User: My target is a PAS domain-containing protein from Erythrobacteraceae, and my binder is a nanobody.

Target: MGDGGIDQGQLDRLFTSALEAAVARIEKDGHFFPLVFELRANGIIHNLAVLDLAPINGSEGVRERLAELLRPRAESGKIHAVAIVLHRPSEKAFCVQMRASNYSRDIEVPFSIGVEGLIRRRRRVTLGDFTAEQATNAIF

Starting nanobody: QLQLVESGGGLVQAGGSMRLSCAASGSISGDTMGWHRQAPGKQRELVAAIYDRYTRYDDSVKGRFTISRDNTKNTVYLQMNSLKVEDTAVYYCARKAPPLSGEIYWGQGTQVTVSS

Where do they meet?

Expert: The target's site combines a helical face, including L11, F15 and L19, with strand and loop residues around Y103 to I107 and T126 to A132. The nanobody engages it mainly through its CDR2 and CDR3 loops. Numbering is sequential along each chain, not an antibody scheme. Every structure, gain, loss and neutral effect here is computed rather than measured.

User: What does P98K+P99F do to binding?

Expert: It is predicted to impair binding severely. In the starting CDR3, P98 rests on target F130, while P99 fills a hydrophobic patch including target L11, F15 and I107. The variant cannot be placed reliably, and neither substitution can be singled out.

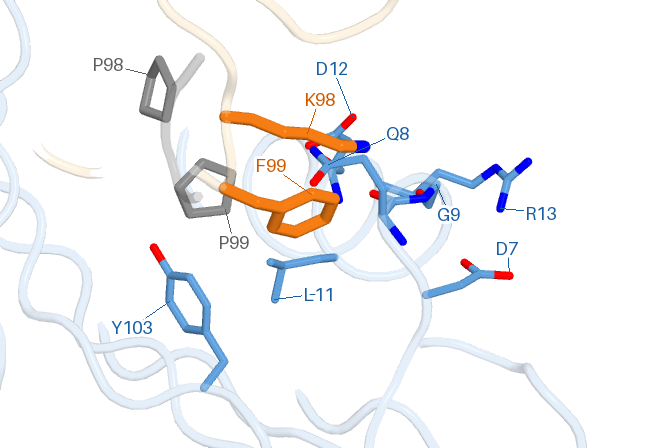
P98K+P99F overlaid on the earlier pose near target L11 and Y103, with old side chains gray, new ones orange and target residues blue. The close-ups each come from a single predicted structure, whose polar contacts are dashed; the description keeps to bonds found in a majority of the models.

User: How does P99G+L100N affect the bound state?

Expert: The modelled bound state is greatly destabilised. Both original residues touch target L11 and Y103. No dependable structure emerges, but glycine and asparagine plausibly supply too little nonpolar surface.

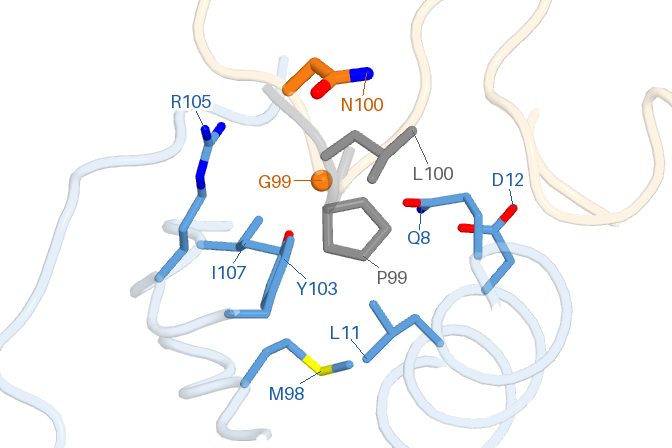
P99G+L100N beside target Q8, L11 and Y103.

User: Is P99A predicted to be the better binder?

Expert: No, far worse, with no trustworthy placement. This isolates position 99, where alanine is probably too small to cover the target's hydrophobic patch.

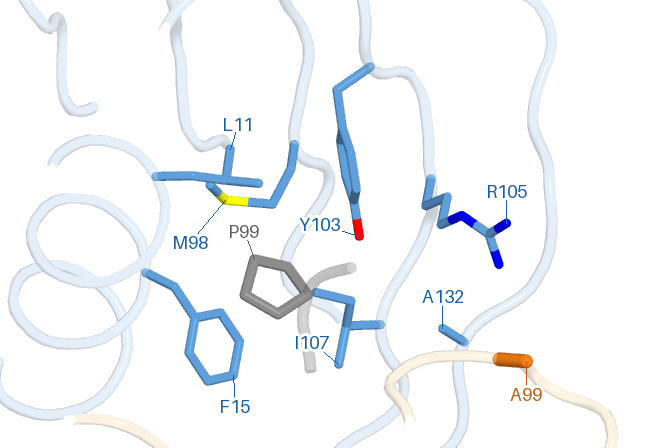
P99A overlaid on the earlier pose near target L11, F15 and I107.

User: Should I expect K96L+L100V to boost binding?

Expert: No, expect a steep decline. Leucine cannot reproduce K96's salt bridge to target D129 or its side-chain hydrogen bonding, and valine shortens the residue against target Q8 and L11. Either could matter; the new geometry is uncertain.

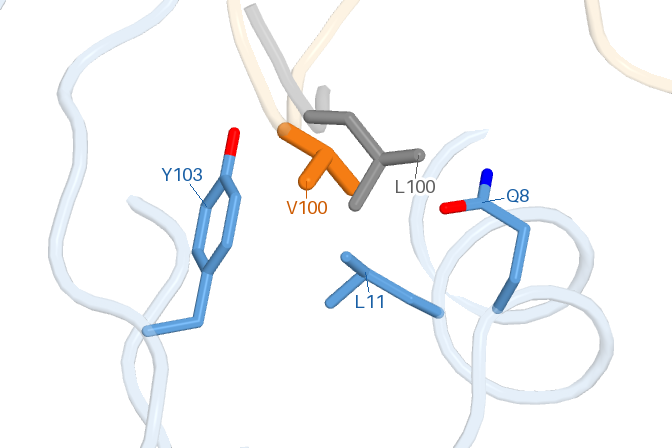
L100V overlaid on the earlier pose near target Q8, L11 and Y103.

User: Does D52H+Y54I leave affinity intact?

Expert: No, predicted affinity drops sharply. In CDR2, this removes an acid close to target E20, but also the ring lying against target L19, V23 and L127. Losing the ring may outweigh any relief of repulsion, though no reliable structure confirms that.

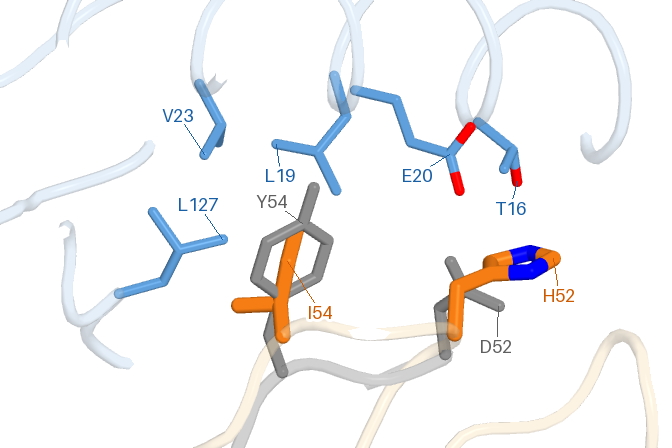
D52H+Y54I beside target L19, E20 and V23.

User: Does G102N make the association less stable?

Expert: No, the computed association becomes much more stable. Glycine has no lasting target contact, whereas asparagine touches target T131 and A132 and hydrogen-bonds to the A132 backbone, probably giving CDR3 another anchor. Binder R56 also gains a bond to the target's G128 backbone. G102N carries forward as the best design so far.

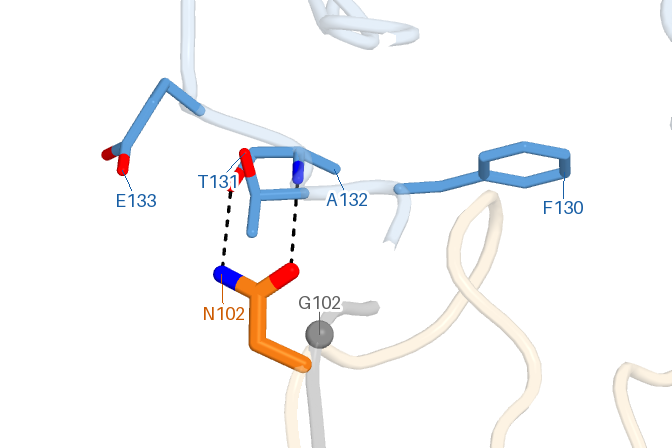
G102N beside target T131 and A132.

User: What does adding A97N+L100I do?

Expert: It enhances predicted binding. Position 97, previously without steady contact, now grazes target Q8 and D12. I100 keeps the Q8 contact and backbone bond to target R105 while adding target L11. Snugger packing may help, although binder R53 loses its salt bridge to target E20 in this model. Both substitutions stay.

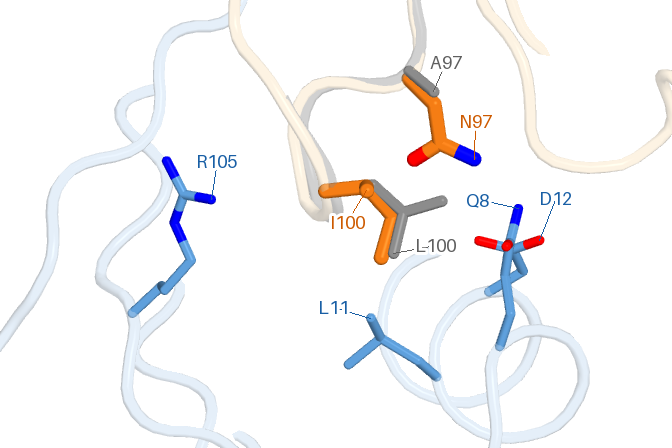
A97N+L100I beside target Q8, L11 and D12.

User: Is P99L+S101R predicted to be better than that design?

Expert: Yes, predicted better. Leucine retains proline's contacts with target L11, F15 and Y103 and reaches I107, which proline no longer touches in the preceding design. Position 101 only skims target R105 either way. Fuller coverage of the patch is plausible, but neither substitution is isolated. Both join the best design so far.

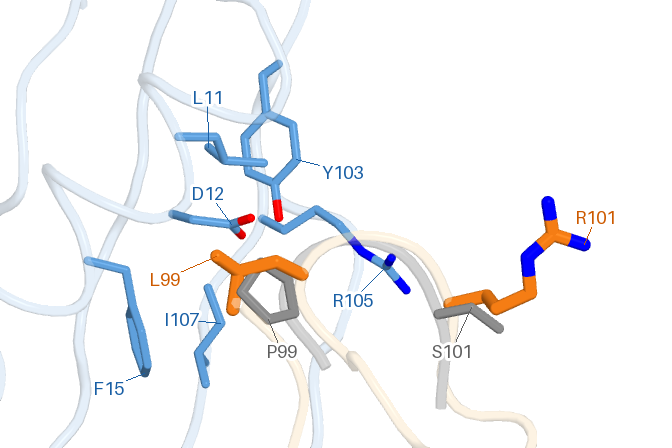
P99L+S101R beside target F15, R105 and I107.

User: Should I expect L99Y to boost binding?

Expert: No, expect a large decline, with no credible docking. Leucine fits against target L11, F15 and I107, where tyrosine's rigid, hydroxyl-bearing ring is probably too bulky.

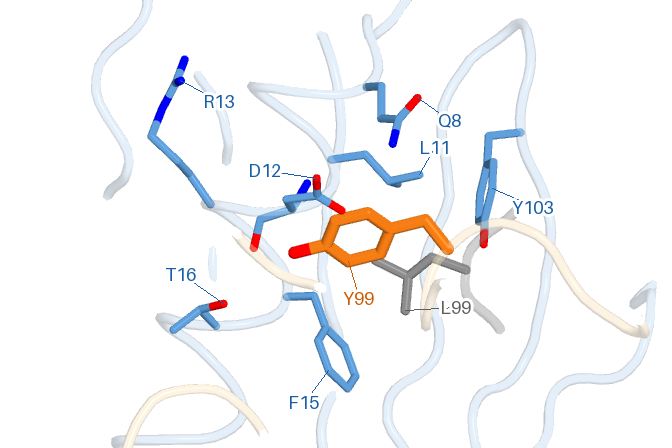
L99Y overlaid on the earlier pose near target L11 and F15.

User: Does R56F leave affinity intact?

Expert: No, computed affinity falls steeply. Arginine lies along target T126 and G128 and hydrogen-bonds to the L127 and G128 backbone. Phenylalanine still touches G128, but its ring cannot donate those bonds, which likely explains the loss.

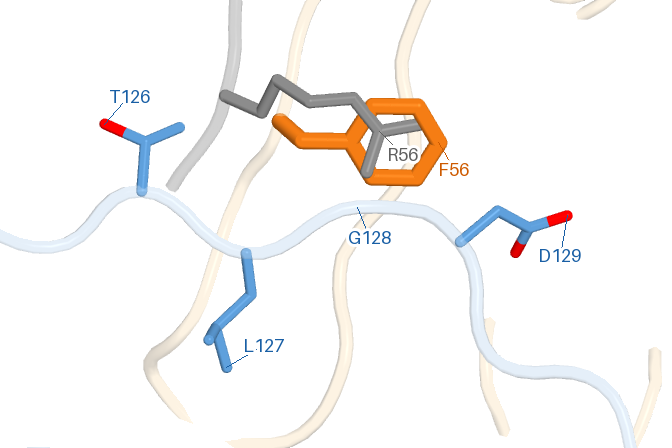
R56F beside target T126, L127 and G128.

User: Does R53Y+L99M make the association less stable?

Expert: Yes, much less stable in the prediction. R53 has its salt bridge to target E20 again in the best design so far, and tyrosine hardly reaches that acid. Methionine keeps leucine's contacts and adds others, so the lost charge pair is a plausible but unproven cause.

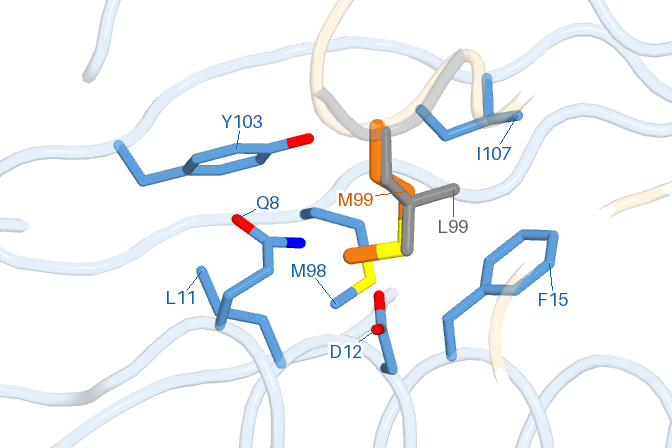
L99M beside target L11, D12 and F15.

User: What does G30I do to binding?

Expert: It impairs modelled binding. This CDR1 glycine only brushes target D12, while isoleucine presses against Q8 and D12. However, binder N97 loses a hydrogen bond to D12, and binder P98 loses contact with target R105 and T131. The extra bulk may unsettle CDR3.

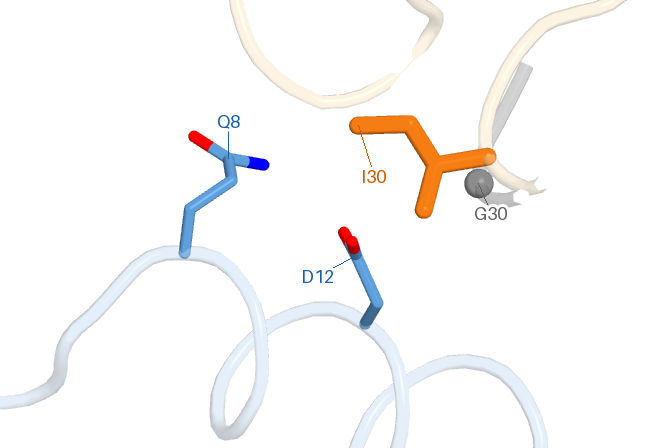
G30I beside target Q8 and D12.

User: How does R56V affect the bound state?

Expert: It is predicted to be strongly destabilised. Valine touches target T126 but loses arginine's bonds to the target backbone. As with phenylalanine, nonpolar contact seems a poor replacement for them.

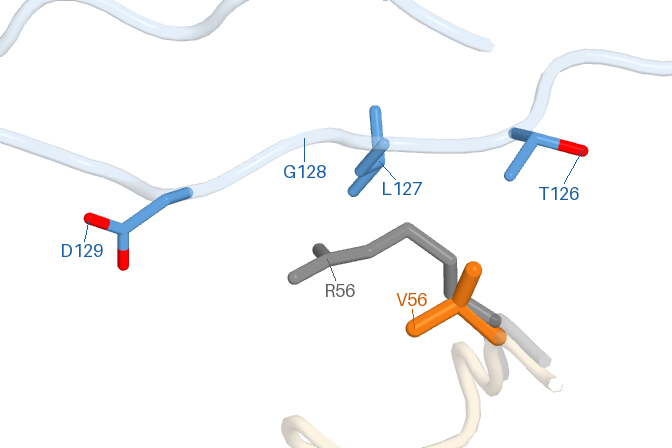
R56V beside target T126, L127 and G128.

User: Is K96Y+L99V predicted to be the better binder?

Expert: No, far worse, and its position is unresolved. Tyrosine removes the charge paired with target D129, while valine has less reach into the hydrophobic patch. Their effects cannot be separated.

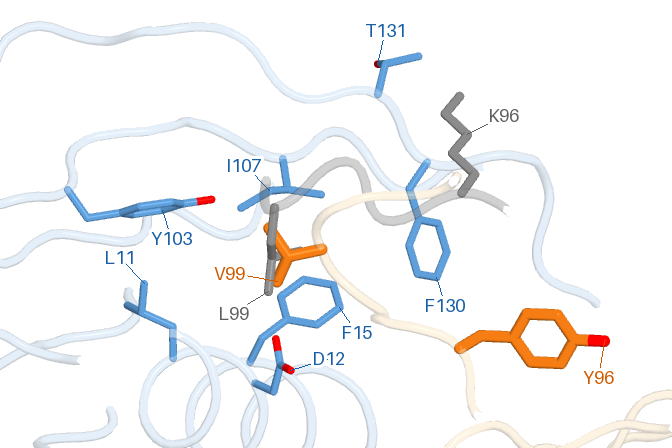
K96Y+L99V beside target F15, I107 and F130.

User: Should I expect Y51I+Y54I to boost binding?

Expert: No, expect a major decline. The isoleucines touch the same target residues as the tyrosines, including F15, L19 and V23. However, Y51's hydrogen bond to target T16 disappears, as does binder K96's salt bridge. Hydrophobic contact alone appears insufficient.

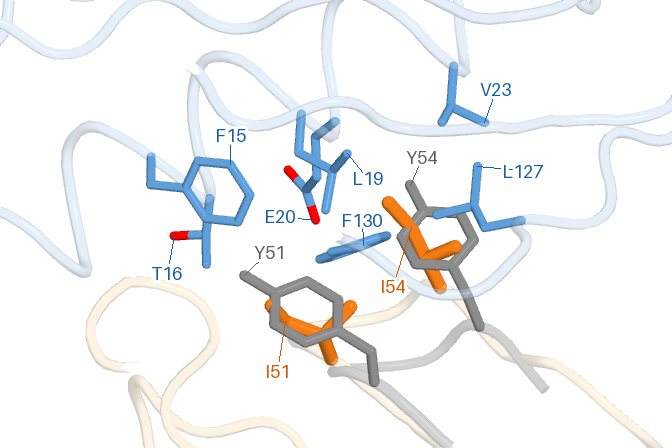
Y51I+Y54I beside target T16, L19 and V23.

User: Does Y54H+L99M leave affinity intact?

Expert: Yes, predicted affinity is about the same. Histidine loses target L19 but keeps V23 and L127 and hydrogen-bonds to E20, while methionine preserves leucine's contacts. The new bond may offset losses elsewhere. Neither substitution is kept.

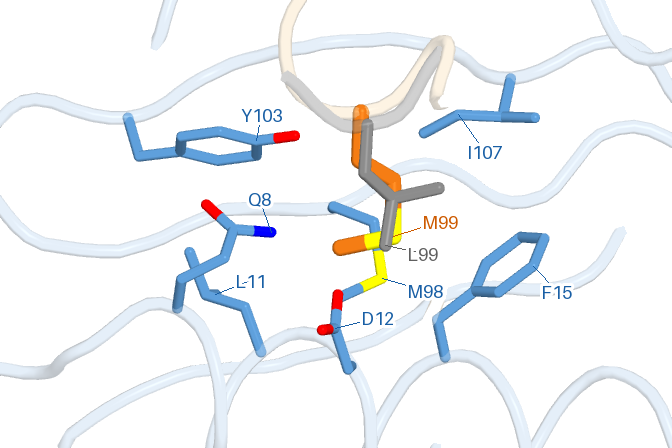
L99M beside target L11, F15 and I107.

User: Does N97S+L99K make the association less stable?

Expert: Yes, the computed association is far less stable, with no convincing arrangement. Serine may be too short for asparagine's bond to target D12, and lysine would bring a charge into the hydrophobic patch.

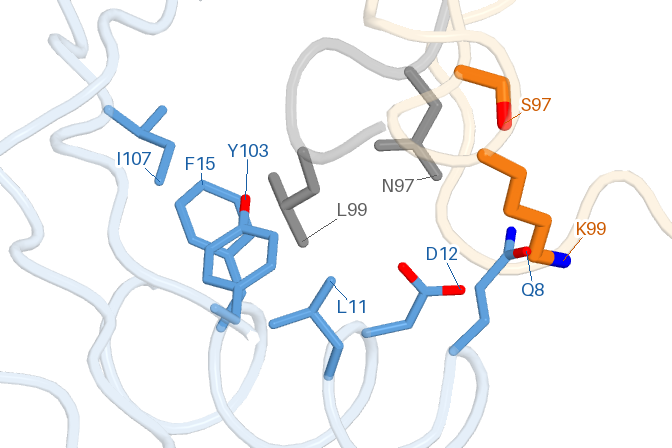
N97S+L99K overlaid on the earlier pose near target D12 and F15.

User: What does L99W do to binding?

Expert: It greatly impairs predicted binding. Tryptophan still meets target F15 and I107, but loses L11 and the backbone hydrogen bond to target Y103. Like tyrosine, it seems too large to seat properly.

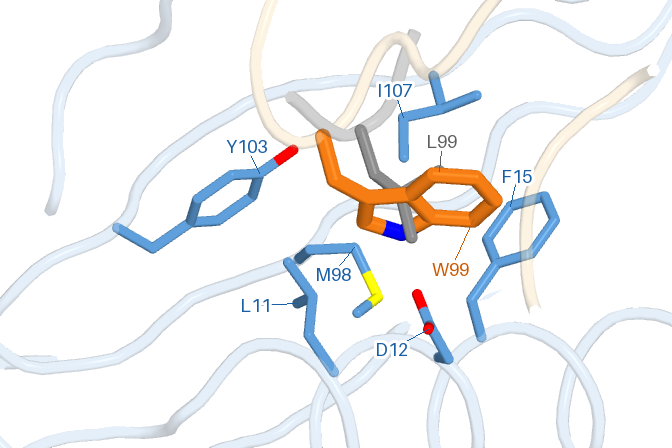
L99W beside target L11, F15 and Y103.

User: Which design ranks best overall?

Expert: G102N+A97N+L100I+P99L+S101R, predicted to bind far better than the start.

Its sequence: QLQLVESGGGLVQAGGSMRLSCAASGSISGDTMGWHRQAPGKQRELVAAIYDRYTRYDDSVKGRFTISRDNTKNTVYLQMNSLKVEDTAVYYCARKNPLIRNEIYWGQGTQVTVSS

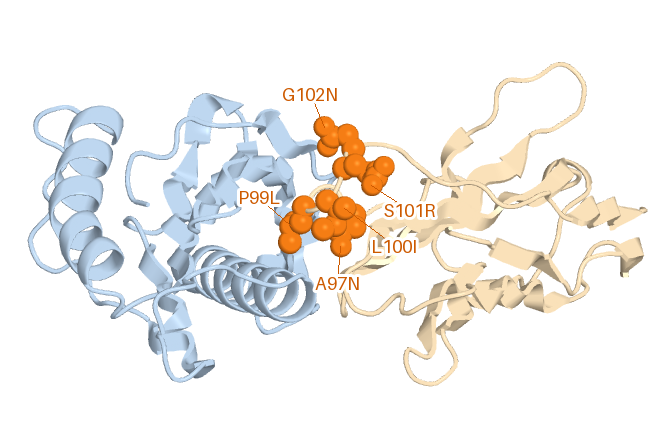
The final complex, with the target pale blue, the binder pale orange and side chains differing from the start as orange spheres.

User: What does this target want from a binder?

Expert: The predictions favor a hydrophobic centre surrounded by polar anchors. Binder position 99 suits a medium-sized nonpolar side chain against target L11, F15 and I107: leucine, or perhaps methionine. Binder P98 and Y51 cover target F130, with Y51 also bonding to T16. Position 54 seems to prefer a ring, tyrosine or possibly histidine.

Around these, the predictions favor binder R56 and N102 for bonding to the target backbone. Evidence from paired substitutions is weaker, but supports binder N97 and I100, plus positive charges at 53 and 96 facing target E20 and D129.

Avoid tiny, charged or bulky aromatic residues at 99, nonpolar replacements at 56, and extra bulk at 30 that adds contacts at the expense of existing ones.